Questions and Answers on an Antibody Fv Against a TlpA Family Disulfide Reductase

The surface in question is a mixed one: ends and faces of helices, the exposed edge of a strand, and the loops between them. It belongs to a TlpA family protein disulfide reductase from Ilumatobacter sp., and the chain shown may be one domain of the full protein. Proteins of this family have a thioredoxin-like fold and typically carry a C-x-x-C motif.

Target sequence: MAGNALTIDAAAQGPTMVVFLAHSCPHCNAEIPVLIDWMASGGLPEGLQIMGVPTAVSRNAVNYPPDEWLAGRGWPWPVLVDESSGDGGAGTAAEAFGATAWPYLVIIGADGLVKVRATGEQTIDELTQLVSAALGT

The binder is an antibody Fv, a heavy variable domain (H:) paired with a light one (L:). Residues are numbered sequentially along each chain, not by an antibody scheme.

Starting design: VH: EVQLVESGAEVKKPGASVKVSCKASGYTFSDRAITWVRQAPGQGLEWMGWIRTYNGDTNYAQRLQGRVTMTTDTSTSTAYMELRSLRSDDTAVYYCARYPFVAENVDIKWEQPWGQGTLVTVSS VL: DIQMTQSPSSLSASVGDRVTITCRASQSIYGDLNWYQQKPGKAPKLLISAASYSASGVPSRFSGSGSGTDFTLTISSLQPDDFATYYCQQDMDYPSTFGQGTKLEIK

In the starting model, the third heavy-chain loop does much of the covering. H:F101 and H:I108 rest on the target's helix around L130, while H:V102 and H:E104 pair backbone to backbone with target T119 and R117. H:R32 and H:R52 form salt bridges with target E126 and E121. The light chain covers the other side, around target P26, H27, A56 and the loop from T100 to W102.

Structures and outcomes alike are computed, not measured: each verdict on binding reflects how a structure prediction model judges the modelled interface. Each variant carries one swap, made on the best design so far.

Q: L:Y94 sits in the third light-chain loop. Does L:Y94R sacrifice binding strength?

A: Yes, some predicted strength is sacrificed, and the starting design remains the best so far. Y94 lays its ring against target P26. The model gives R94 no dependable placement, so that contact can't be counted on. A likely reason is that a flexible, charged chain is a poorer partner for proline than a flat aromatic ring.

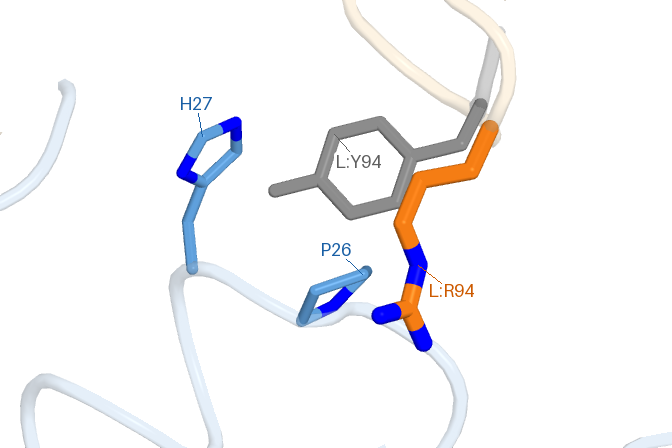
Close-up of L:Y94R with target P26 and H27, the old side chain in gray, the new one in orange and the target's residues in blue. Here and below, any dashes link polar atoms that lie close in one sampled model; the description keeps to bonds found in a majority of the models.

Q: H:E104 lies in the third heavy-chain loop. Should H:E104Y be avoided?

A: Yes, predicted binding drops, and the starting design stays in place. E104 pairs with target R117 through the backbone and also rests against it. With Y104, the model no longer settles on a clear arrangement. Tyrosine lacks the negative charge that suits a neighbouring arginine, which may explain the loss.

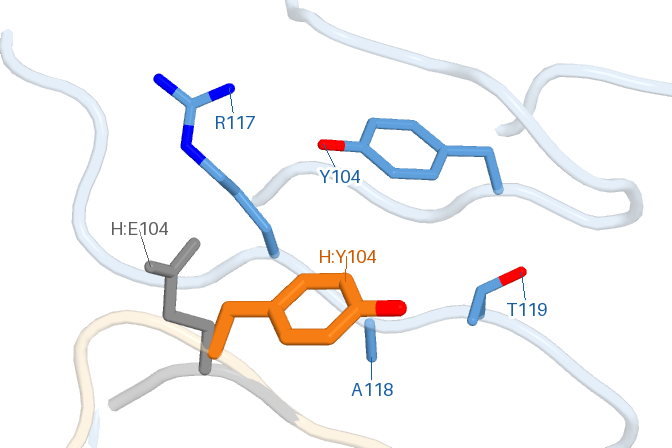
Close-up of H:E104Y with target Y104, R117, A118 and T119.

Q: L:D32 is in the first light-chain loop. Would swapping the best design so far for the L:D32Y variant improve our hit against the target?

A: Yes, a large improvement is predicted, and L:D32Y is carried forward. D32 touches only target A101. Y32 reaches C25, H27, A101 and W102, and its side chain hydrogen-bonds to the backbone of W102. H:Y99 loses its hydrogen bond to target H27 in this model, yet the balance is still strongly favorable. The probable reason is that a broad aromatic side chain fills space that a short acid leaves open.

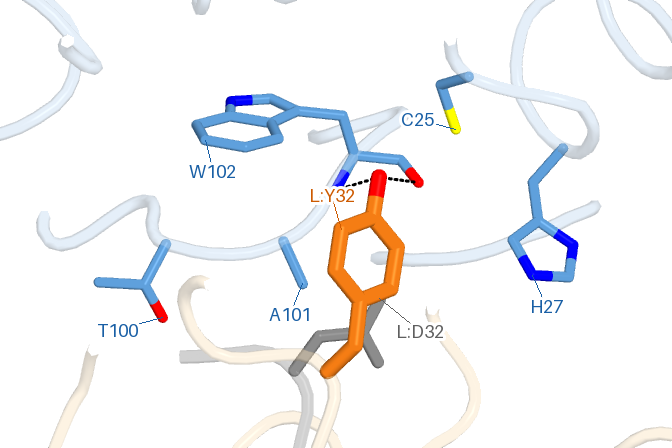
Close-up of L:D32Y with target C25, H27, T100, A101 and W102.

Q: L:Y30 is in the same loop as the new Y32. Is L:Y30N expected to increase the affinity of the binder for the target?

A: No; a large decrease is expected, so the L:D32Y design stands. Y30 nestles among target A56, G88 and W102, and its side chain hydrogen-bonds to the backbone of G88. N30 has no trustworthy position in the model. Asparagine is polar but small and has no ring, so it probably can't cover the same ground.

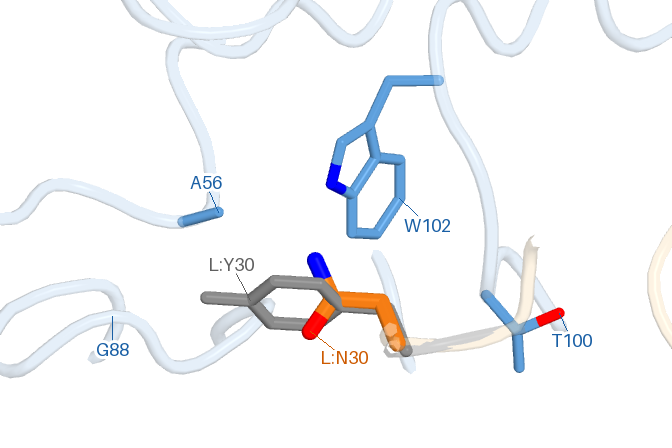
Close-up of L:Y30N with target A56, G88, T100 and W102.

Q: H:F101 is in the third heavy-chain loop. Can you please tell me, is the H:F101H variant better, worse, or the same as the best design so far for binding the target?

A: Worse, by prediction, and it is set aside. F101 lies across target Q122, E126, Q129 and L130. H101 gains a hydrogen bond to Q122 and keeps E126 and L130, but it loses Q129. Nearby, H:N105 gives up its contacts with target K115 and V116, while H:V106 picks up V116 and A133. Histidine's smaller, more polar ring is probably a weaker match for this partly greasy helix face, and the new hydrogen bond doesn't make up for it.

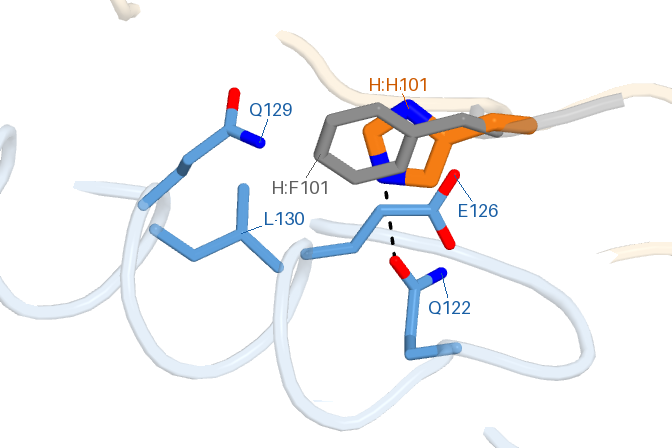
Close-up of H:F101H with target Q122, E126, Q129 and L130.

Q: H:A103 sits between two residues that pair with the target's strand. Is the H:A103E variant a weaker or stronger partner for the target?

A: Much weaker, the model predicts, and the best design so far is unchanged. A103 is a small side chain resting on target A118, and E103 can't be placed with any confidence. Glutamate is both larger and charged, so the likely trouble is fitting it where two alanines meet.

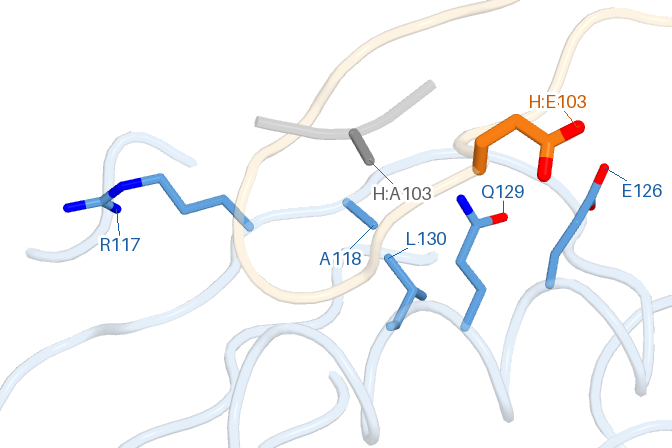
Close-up of H:A103E, laid onto the earlier design's pose, with target R117, A118, E126, Q129 and L130.

Q: Back at L:Y30, does L:Y30R sacrifice binding strength?

A: Yes, a great deal of it, according to the prediction, and Y30 is retained. The tyrosine's contacts with target A56, G88 and W102 have no reliable replacement, because R30 isn't firmly placed. Arginine has length and can hydrogen-bond, but it brings a positive charge and no aromatic ring, which may be why it fails to stand in.

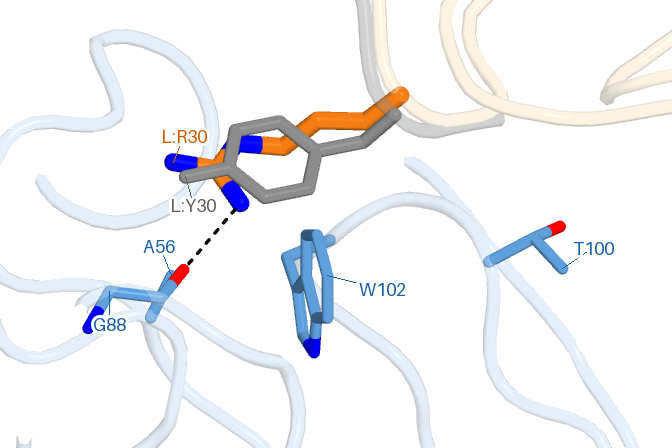
Close-up of L:Y30R with target A56, G88, T100 and W102.

Q: Should L:Y30E, with the opposite charge, be avoided?

A: Yes, predicted binding drops sharply, and Y30 remains. Once more the model offers no dependable pose for the new residue near target A56, G88 and W102. Since both charges fare badly here, the sign of the charge is unlikely to be the whole problem; the missing ring is a more plausible common factor.

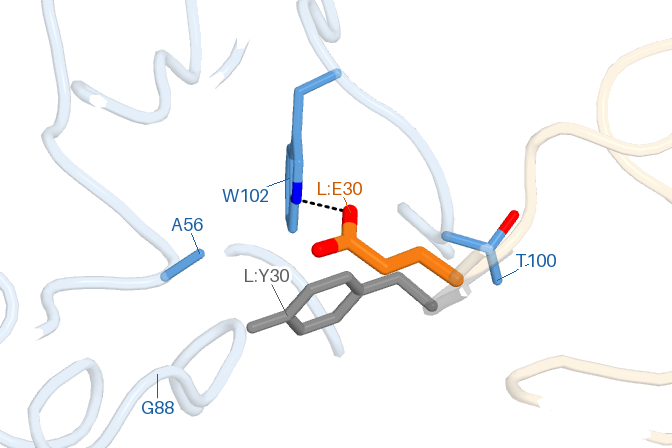
Close-up of L:Y30E with target A56, G88, T100 and W102.

Q: Methionine is uncharged and greasy. Would swapping the best design so far for the L:Y30M variant improve our hit against the target?

A: No, it is a severe setback by prediction, and the design goes forward without it. Methionine could in principle lie against target A56 and W102, but the model doesn't place it convincingly. It has neither tyrosine's ring nor its hydroxyl, so the side-chain hydrogen bond to the backbone of G88 has no obvious substitute.

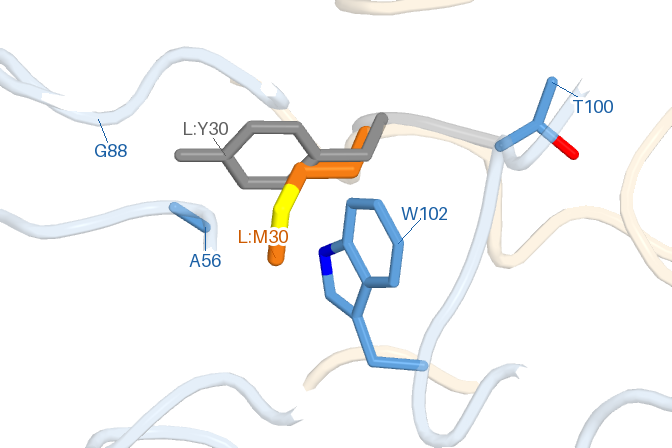
Close-up of L:Y30M with target A56, G88, T100 and W102.

Q: Is L:Y30L, another greasy choice, expected to increase the affinity of the binder for the target?

A: No; a large decrease is expected, and Y30 stays. L30 also lacks a well-defined position against target A56, G88 and W102. Like methionine, leucine is greasy without being aromatic or able to hydrogen-bond through its side chain, which suggests that greasiness alone isn't enough here.

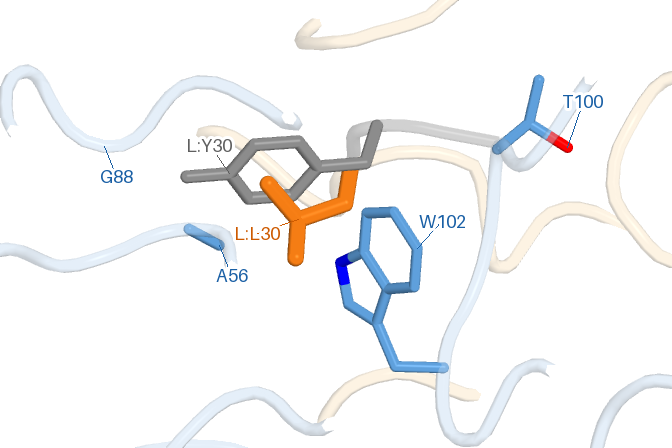
Close-up of L:Y30L with target A56, G88, T100 and W102.

Q: H:V102 is in the third heavy-chain loop. Can you please tell me, is the H:V102I variant better, worse, or the same as the best design so far for binding the target?

A: Worse, in the model's estimate, so V102 is kept. I102 preserves the backbone pairing with target T119 but loses the side-chain packing there. H:F101 also loses target Q129, and H:N105 loses K115 and V116, while H:V106 gains V116 and A133. The swap adds just one carbon, so the extra bulk may be enough to unsettle a close fit.

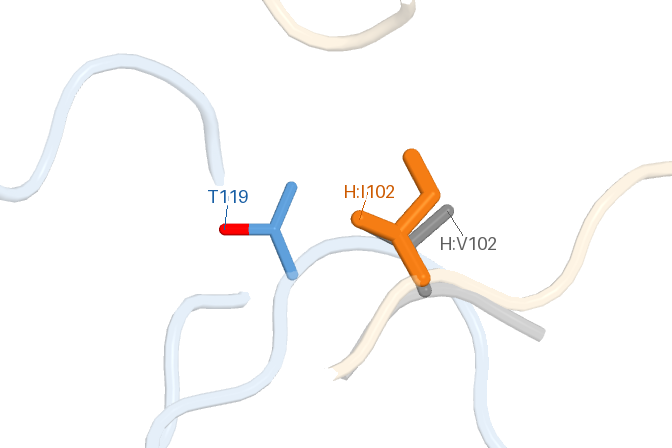
Close-up of H:V102I with target T119.

Q: H:R52 is in the second heavy-chain loop. Is the H:R52I variant a weaker or stronger partner for the target?

A: Far weaker, it is predicted, and R52 remains. The arginine forms a salt bridge with target E121. Isoleucine has no charge to offer, and the model finds no sure place for it. Losing that charge pairing is the simplest explanation.

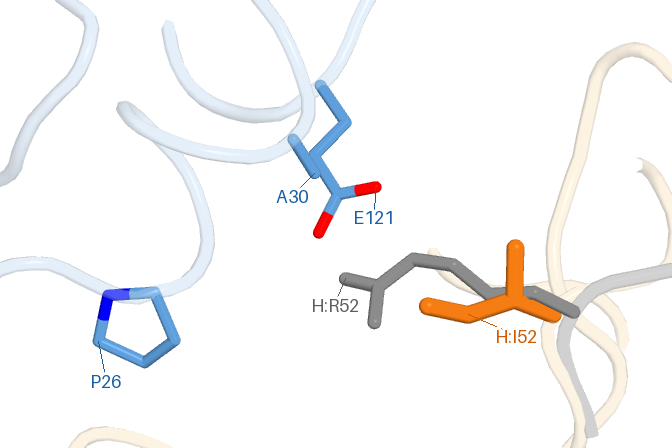
Close-up of H:R52I, laid onto the earlier design's pose, with target P26, A30 and E121.

Q: L:D91 is in the third light-chain loop. Does L:D91Y sacrifice binding strength?

A: No, predicted strength improves, and L:D91Y joins L:D32Y in the best design so far. D91 uses its backbone to hydrogen-bond with target H27. Y91 keeps that bond and adds side-chain packing on the same histidine. The gain plausibly comes from an aromatic ring resting where the acid's side chain made no steady contact.

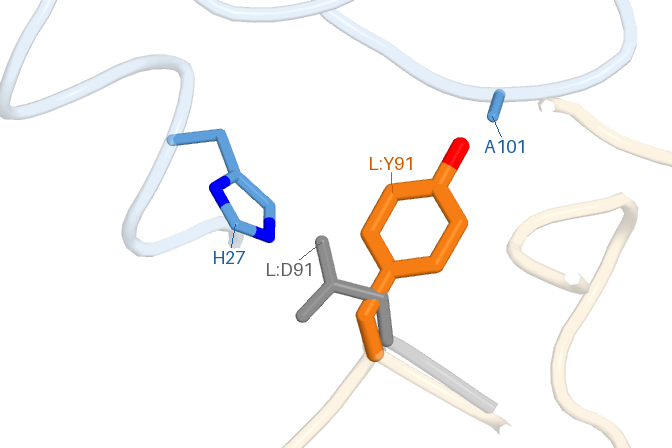
Close-up of L:D91Y with target H27 and A101.

Q: H:D107 lies late in the third heavy-chain loop. Should H:D107P be avoided?

A: Yes, predicted binding falls steeply, and D107 is kept. D107 has no steady contact with the target, and P107 does little more than graze A133. The changes are mostly around it: H:F101 loses target Q129, H:E104 loses its packing on R117, and H:N105 loses its bond to the backbone of K115, though H:V106 and H:I108 gain a contact each. Proline restricts the backbone, so it may be reshaping the loop.

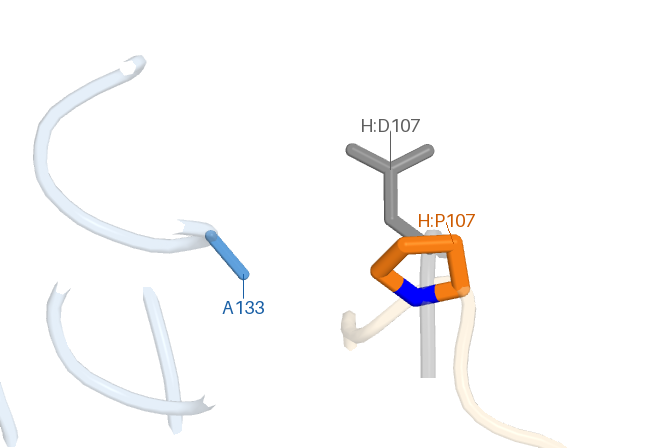
Close-up of H:D107P with target A133.

The best design overall is L:D32Y+L:D91Y, predicted to bind far better than the starting design, with moderate confidence in its modelled interface.

Final design: VH: EVQLVESGAEVKKPGASVKVSCKASGYTFSDRAITWVRQAPGQGLEWMGWIRTYNGDTNYAQRLQGRVTMTTDTSTSTAYMELRSLRSDDTAVYYCARYPFVAENVDIKWEQPWGQGTLVTVSS VL: DIQMTQSPSSLSASVGDRVTITCRASQSIYGYLNWYQQKPGKAPKLLISAASYSASGVPSRFSGSGSGTDFTLTISSLQPDDFATYYCQQYMDYPSTFGQGTKLEIK

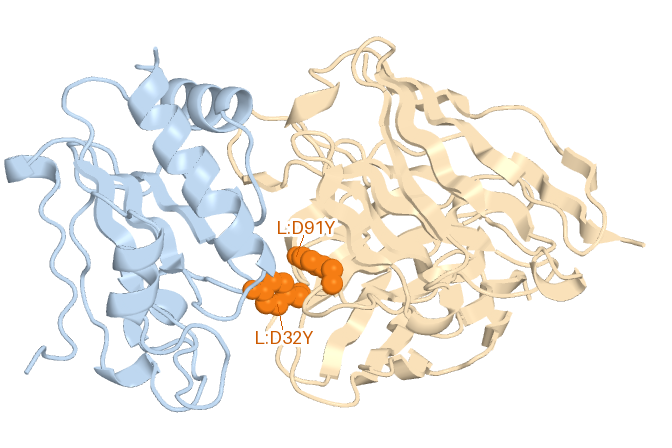
The whole final complex, with the target in pale blue, the binder in pale orange and the side chains that differ from the start as orange spheres.

What does this target want from a binder? Around target H27 and W102, the predictions favor tyrosines at L:32 and L:91, each in place of an aspartate. At L:30 they favor keeping tyrosine: small polar, charged and greasy replacements all fare far worse. No variant separates the ring from the hydroxyl, so either or both may matter. At L:94, tyrosine is preferred to arginine beside target P26.

On the heavy chain, the predictions favor arginine at H:52 to face target E121, glutamate at H:104 near R117, and phenylalanine at H:101 over the helix. They favor compact residues along the strand, valine at H:102 and alanine at H:103. What to avoid is extra bulk or charge at H:103, loss of the positive charge at H:52, and proline at H:107, where a residue with no steady contact of its own still seems to matter. Most of these positions rest on a single swap, so they are leads rather than rules. H:R32, H:Y99, H:N105 and H:I108 also touch the target in the final model, but they were never varied, so their importance remains open.